# Sequence variants of a nanobody against the XerD core-binding domain

The starting design is a 123-residue nanobody (VHH) with no reliably predicted position on its target, the core-binding domain of the tyrosine recombinase XerD from Neisseria meningitidis. None of these nanobodies has been made or assayed, and all structures and binding effects are computed.

Target sequence: MEEGLIDRLLETLWLDRRLNQNTLNGYRRDLEKIARRLSQSGRMLKDADEADLAAAVYVDGEQRSSQARALSACKRLYIWME

Starting design: QLQLQESGPGLVKPSETLSLTCTVSGGSSRLLFYEWGWIRQPPGKGLEWIGDIDGPRITDYNPSLENRVTISVDTSKNQFSLKLSSVTAADTAVYYCARVLEDPPHPPHIDVRGQGTLVTVSS

Backbone model:
């Protein structure tokens, strides 16, 4: 169900915030990346704990700009889920 | 609903360290995935930004305070903290903890703030 969750977030952002397609594609790519990393430990975006999320975002050797974008996408998701 | 509550001593002696904790309840248990801040308001004056922390490693402090300020997160307790060392009477203020929300295309803003706690620096 991860794809459904991501789809619903992006639809909301498109409808409410009028974000362009490049921005939405970026959020999708980052969230899918994080979801794939979480799945390696049997976790999903909706139920990952903070340690799992931190490990999935703050990967050694990855550029800080990539970590910042992924963090931003996660923040949008979790605020929306509140 | 997400709620923030400041706690700590209301009276601190000069030259000692002011230490406050903000407990995050309701909403989210993902403290490393938000930006958290401290602000203060001295009596009769405007709000002054102290600093914020974004994730586990990125802190940004008011330059006038940066040599005395530490902000940290304790995810096991859903808390983040402020330490301000070597206090003087000028540090007497109402201290607030807050969540800072990045919301592109909009500028960042405080979306949740605590009620505030008065800290008096006095002998």
């Amino acid at each position: 169900m991860e794809e459904g969750l991501i789809d619903r977030l992006l639809e909301t952002l498109w409808l409410d915030r009028r974000l362009n397609q490049n921005t939405l594609n970026g959020y999708r790519r980052d969230l899918e990346k994080i979801a794939r990393r979480l799945s390696q430990s049997g976790r999903m975006l909706k139920d990952a704990d903070e340690a799992d999320l931190a490990a999935a975002v703050y990967v050694d050797g990855e550029q800080r700009s990539s970590q910042a974008r992924a963090l931003s996408a996660c923040k949008r998701l979790y605020i929306w889920m509140e | 609903q997400l709620q923030l509550q400041e706690s700590g001593p209301g009276l601190v002696k000069p030259s000692e360290t002011l230490s406050l904790t903000c407990t995050v309840s309701g909403g989210s248990s993902r403290l490393l995935f938000y930006e958290w801040g401290w602000i203060r308001q001295p009596p009769g004056k405007g709000l002054e930004w102290i600093g914020d922390i974004d994730g586990p490693r990125i802190t940004d402090y008011n330059p006038s305070l940066e040599n005395r300020v530490t902000i940290s997160v304790d995810t096991s307790k859903n808390q983040f903290s402020l330490k301000l060392s070597s206090v003087t009477a000028a540090d007497t203020a109402v201290y607030y903890c807050a969540r800072v929300l990045e919301d592109p295309p909009h500028p960042p803003h405080i979306d949740v703030r605590g009620q505030g706690t008065l800290v008096t620096v006095s002998s």

Residues are numbered sequentially along each chain, not by an antibody scheme. Each step edits the baseline, the best nanobody so far, and is compared with it. Residues belong to the nanobody unless marked as the target's.

## 1. E35→D, H106→S

E35→D in CDR1 and H106→S in CDR3 leave predicted affinity about the same. Shortening the acid and replacing histidine with a small hydroxyl side chain still yields no dependable pose, so there are no contacts to compare. The starting design remains the baseline.

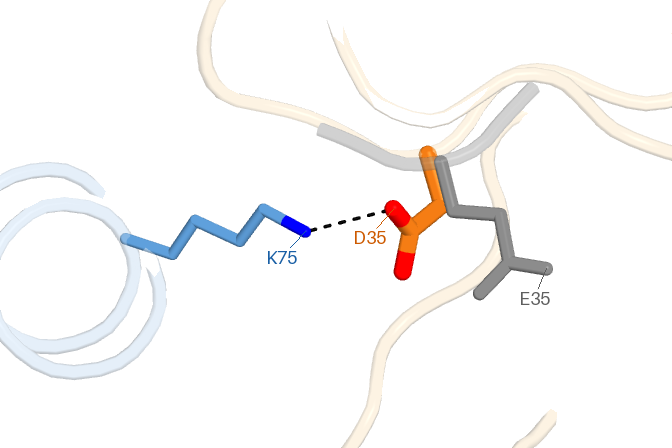
E35→D is shown with target K75, with the old side chain gray, the new one orange and the target residue blue. Here and below, any dashes link polar atoms that lie close in one sampled model; only those that persist from model to model count as bonds in the text.

## 2. L32→R, E102→R, H106→S, H109→E

L32→R in CDR1, with E102→R, H106→S and H109→E in CDR3, is predicted to strengthen binding greatly. The nanobody now takes a defined pose. E109 forms salt bridges with target R18 and R76, and R102 makes a backbone hydrogen bond to target S72. R32 only grazes target E50, as S106 does target R18 and L19. An acid plausibly suits the two target arginines, although its contribution is not isolated. All four edits enter the baseline.

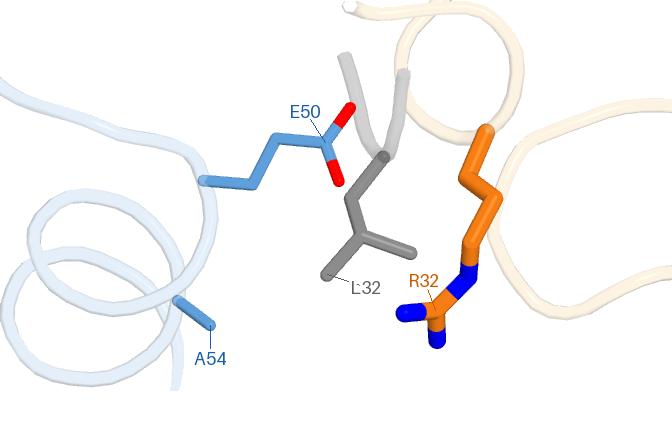
L32→R is shown with target E50 and A54.

## 3. F33→L, P56→N

With F33→L in CDR1 and P56→N in CDR2, predicted affinity falls sharply. In the baseline, F33 rests against target E50, L53, C74, K75 and Y78, while P56 has no stable contact. The variant cannot be placed reliably. A smaller packing surface or a loop loosened by losing proline could be responsible, and neither edit is kept.

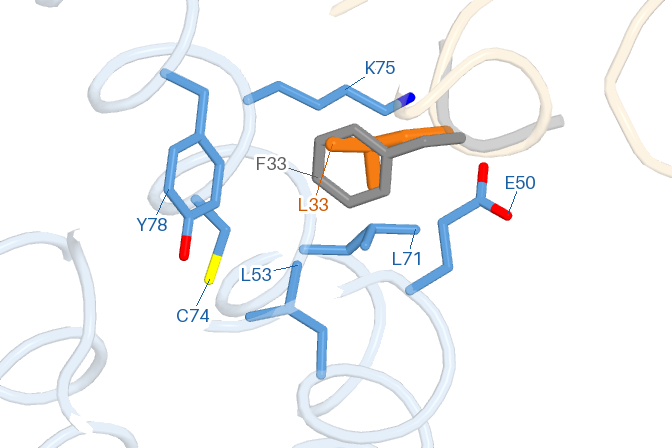
F33→L is shown with target E50, L53, L71, C74, K75 and Y78.

## 4. F33→Q, R99→Y, P105→T, E109→Q

F33→Q and the CDR3 edits R99→Y, P105→T and E109→Q are expected to reduce affinity severely. No clear pose remains. Polar glutamine replaces the ring at a largely hydrophobic patch, and the charges that paired R99 with target E82 and E109 with target R18 and R76 disappear. P105 only brushes target N20 and T23, making it a less obvious cause. The baseline stands.

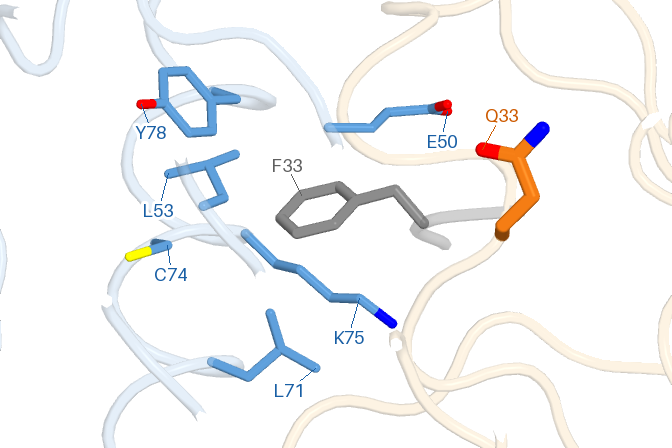
F33→Q is shown with target E50, L53, L71, C74, K75 and Y78.

## 5. L31→F, G55→S

Predicted affinity rises with L31→F in CDR1 and G55→S in CDR2. Neither original residue holds a target contact, nor does S55, and F31 just reaches target E50. The gains lie nearby: R30 hydrogen-bonds to the backbone of target K46, and R32 adds a salt bridge and a backbone hydrogen bond to target E50. The edits may therefore act indirectly, by settling CDR1. Both are carried forward.

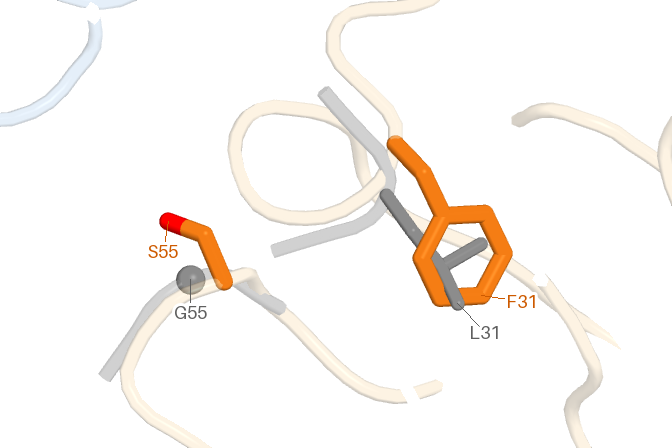
L31→F and G55→S are shown with no target residue near enough to draw.

## 6. F33→L, D54→W

F33→L with D54→W in CDR2 probably lowers predicted affinity. Tryptophan packs against target L71 but gives up the salt bridge from D54 to target K75. L33 keeps target L71, K75 and Y78 while losing E50, L53 and C74. The R32 salt bridge and the R102 hydrogen bond also go. The added bulk seems not to repay these losses, and the baseline is retained.

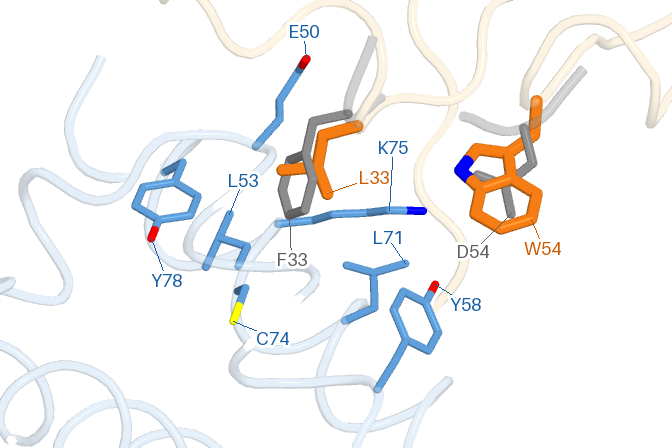
F33→L and D54→W are shown with target E50, L53, Y58, L71, C74, K75 and Y78.

## 7. F33→L, Y34→L, D103→E, D111→E

F33→L and Y34→L in CDR1, with D103→E and D111→E in CDR3, are predicted to weaken binding markedly. L33 loses target L71, C74 and K75 and picks up D49, whereas positions 34 and 111 keep their partners. The longer E103 pairs with target R18 as well as R76, but lacks the packing of D103 against target L19 and its hydrogen bond to target Y27. E109 loses its bridge to target R76, suggesting that the two acids compete. None of the edits is kept.

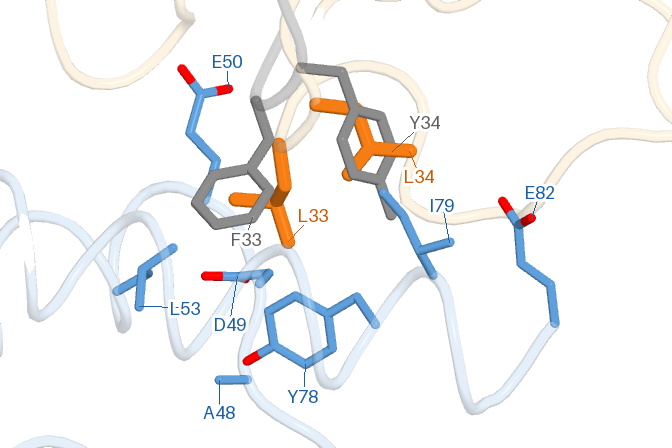
F33→L and Y34→L are shown with target A48, D49, E50, L53, Y78, I79 and E82.

## 8. R32→S, F33→R

A large fall in predicted affinity follows R32→S and F33→R. Serine cannot reproduce the salt bridge from R32 to target E50, and arginine brings a charge to where F33 covers target L53, L71 and Y78. Either change could explain why the pose becomes uncertain. The baseline is unchanged.

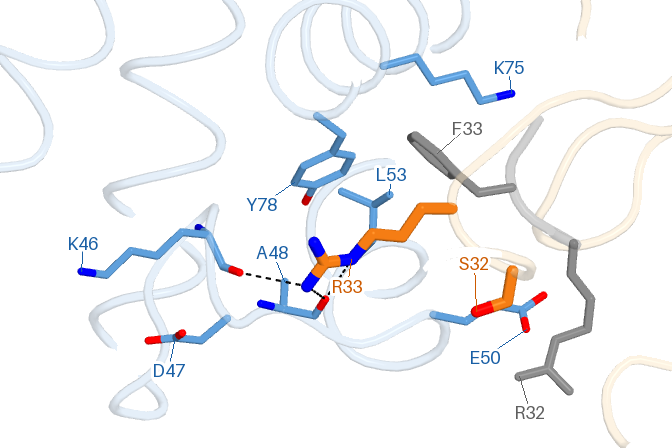
R32→S and F33→R are shown with target K46, D47, A48, E50, L53, K75 and Y78.

## 9. Y34→I, P104→R

Y34→I with P104→R in CDR3 is expected to reduce affinity greatly. Y34 lies against target K75 and I79, whereas I34 meets target L71 and K75. R104, like the proline, makes only glancing contact. The nanobody shifts, gaining packing around target D47, D49 and E50, but R30 leaves target Y78 and R32 loses its polar bonds to target E50. The tyrosine ring or the rigid proline may help hold the pose, and both stay in the baseline.

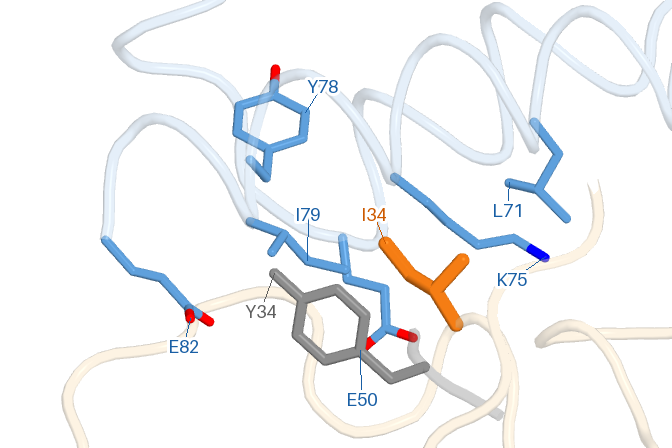
Y34→I is shown with target E50, L71, K75, Y78, I79 and E82.

## 10. S29→T, E35→D, R102→K, E109→R

Together, S29→T, E35→D, R102→K and E109→R are predicted to weaken binding. Position 29 in CDR1 stays off the target, K102 preserves the backbone bond to target S72, and D35 gains a salt bridge to target K75. R109 reaches target D16 but puts a positive charge beside target R18 and R76, the former partners of E109. Repulsion is a likely cause, though R32 and F33 also lose their backbone bonds to target E50. The set is discarded.

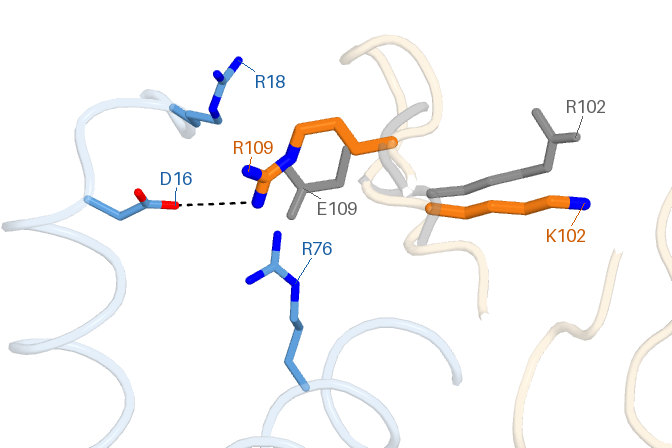
E109→R and R102→K are shown with target D16, R18 and R76.

## 11. F33→L, E35→D

F33→L paired with E35→D is expected to enhance affinity. E35 has no lasting contact, but the shorter D35 forms a salt bridge with target K75. L33 still covers target L53, L71, K75 and Y78, although positions 32 and 33 lose their backbone bonds to target E50. The new bridge may outweigh that cost, and the contrast with steps 3, 6 and 7 suggests that the residues accompanying L33 matter. Both edits join the baseline.

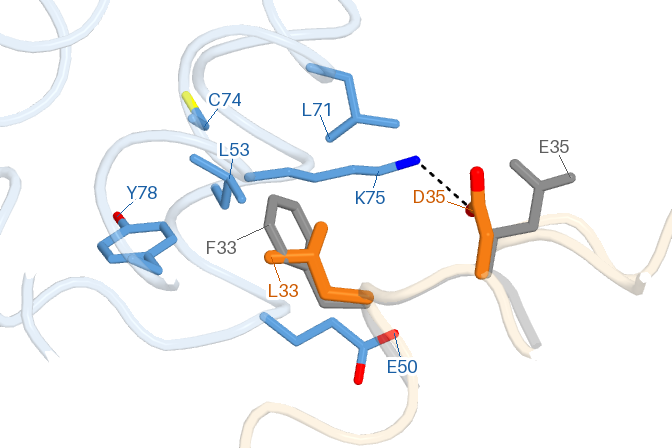
F33→L and E35→D are shown with target E50, L53, L71, C74, K75 and Y78.

## 12. L33→V, R102→K, P105→G, E109→Q

Predicted affinity holds roughly steady with L33→V, R102→K, P105→G and E109→Q. V33 packs only against target E50 and K75, K102 keeps the backbone bond, G105 is out of contact, and Q109 forfeits the salt bridges. New contacts from Y34 to target Y78 and from P104 to target T23 may compensate. The baseline stays as it is.

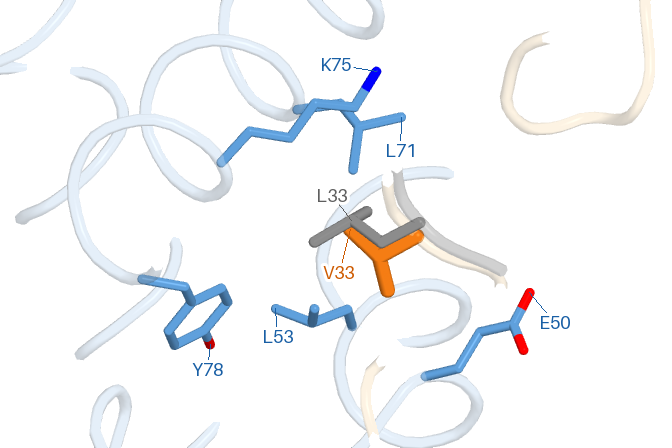
L33→V is shown with target E50, L53, L71, K75 and Y78.

## 13. P56→N, L101→I

P56→N with L101→I in CDR3 makes little difference to predicted binding. I101 lies against target R76 and I79 as leucine does, and N56 skims target Y58. At target E50, backbone bonds from R32 and L33 replace the R32 salt bridge, perhaps an even exchange. The pair is not adopted.

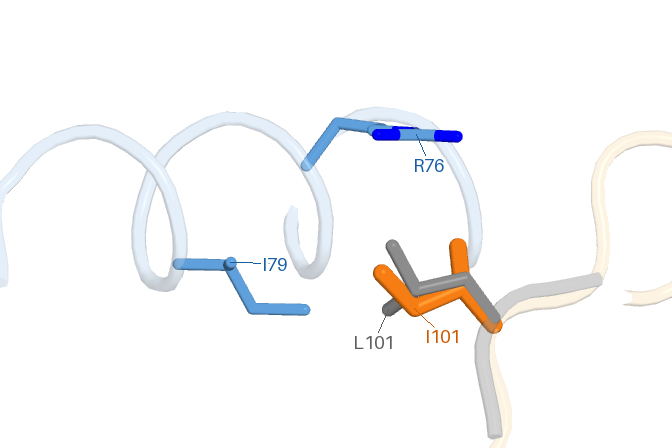
L101→I is shown with target R76 and I79.

## 14. D60→K, L101→I

D60→K in CDR2 with L101→I is predicted to strengthen binding. Position 60 has no stable target contact before or after, and I101 retains target R76 and I79. D111 comes close to the like-charged target E82, which would ordinarily be unfavorable. The contacts do not explain the gain, though comparison with step 13 hints at a role for K60. Both edits pass into the baseline.

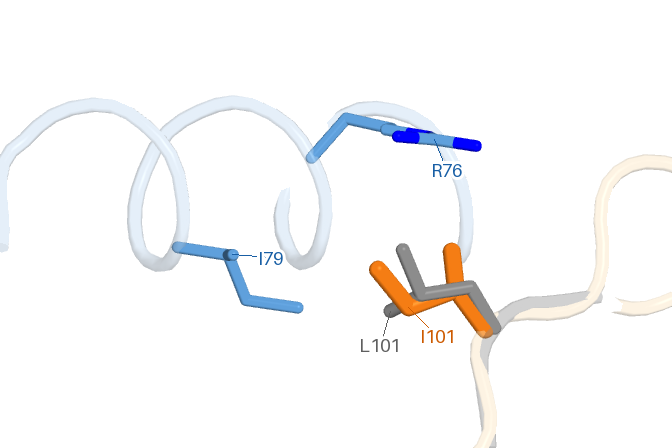
L101→I is shown beside target R76 and I79.

## 15. P105→G, S106→G, P108→L, E109→Q

The CDR3 edits P105→G, S106→G, P108→L and E109→Q leave expected affinity essentially unchanged. The glycines and L108 make no persistent contact, and the hydrogen bond from S106 to the backbone of target R18 is lost. Q109 replaces the salt bridges to target R18 and R76 with hydrogen bonds. As in step 12, a neutral amide appears tolerable here, possibly helped by added CDR1 contacts. The edits are not carried forward.

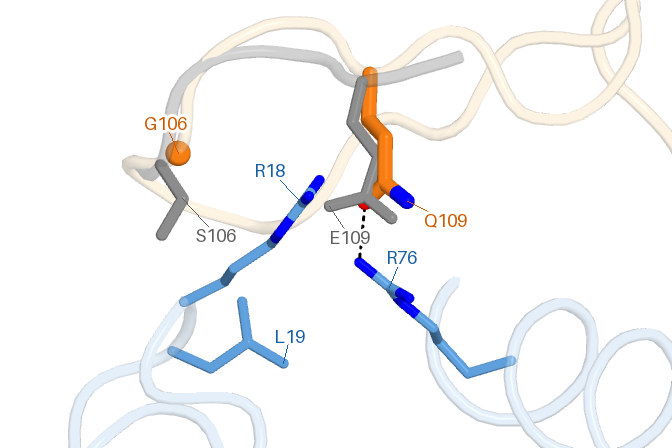
E109→Q and S106→G are shown with target R18, L19 and R76.

## 16. Y34→V, R99→T

Predicted affinity falls steeply with Y34→V and R99→T. Both original residues pack against target I79, with Y34 also covering target K75 and R99 pairing with target E82. The short, branched replacements probably cannot span these distances, and the variant has no reliable pose. The baseline is kept.

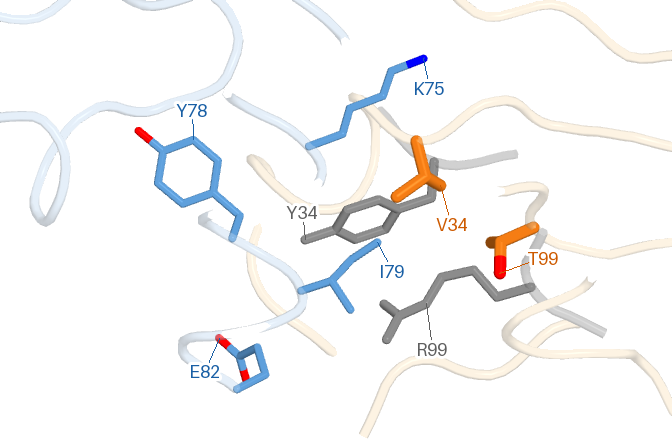
Y34→V and R99→T are shown with target K75, Y78, I79 and E82.

## The final design and what the target favors

The best design is that of step 14, which carries L31→F, L32→R, F33→L, E35→D, G55→S, D60→K, L101→I, E102→R, H106→S and H109→E. Its interface is modelled with confidence, and its predicted binding is far stronger than that of the start.

Final design: QLQLQESGPGLVKPSETLSLTCTVSGGSSRFRLYDWGWIRQPPGKGLEWIGDIDSPRITKYNPSLENRVTISVDTSKNQFSLKLSSVTAADTAVYYCARVIRDPPSPPEIDVRGQGTLVTVSS

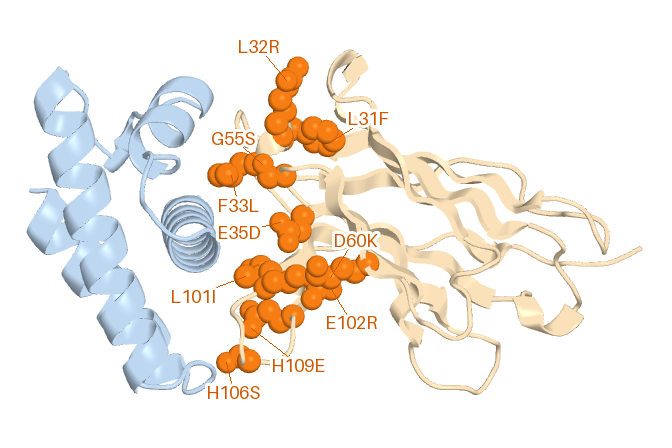
The final complex is shown with the target pale blue, the nanobody pale orange and the side chains that differ from the start as orange spheres.

In CDR1, the predictions favor a hydrophobic center with charged edges. Leucine or phenylalanine at 33 covers target L71, K75 and Y78, tyrosine at 34 lies against target K75 and I79, and aspartate at 35 pairs with target K75. Beside them, R30 bonds to the target backbone at K46 and A48, and R32 engages target E50.

In CDR3, they favor arginine at 99 for target I79 and E82, an aliphatic side chain at 101 for target R76 and I79, and aspartate at 103 for target Y27 and R76. Glutamate at 109 complements target R18 and R76, with glutamine apparently tolerated, while the hydrogen bond from S106 seems dispensable.

The predictions disfavor variants with a polar or charged residue at 33, a smaller aliphatic residue at 34, no arginine at 99, or a positive charge at 109, and probably those that trade the acid at 54 for bulk. Because every step combines edits, these preferences are inferences from the series as a whole.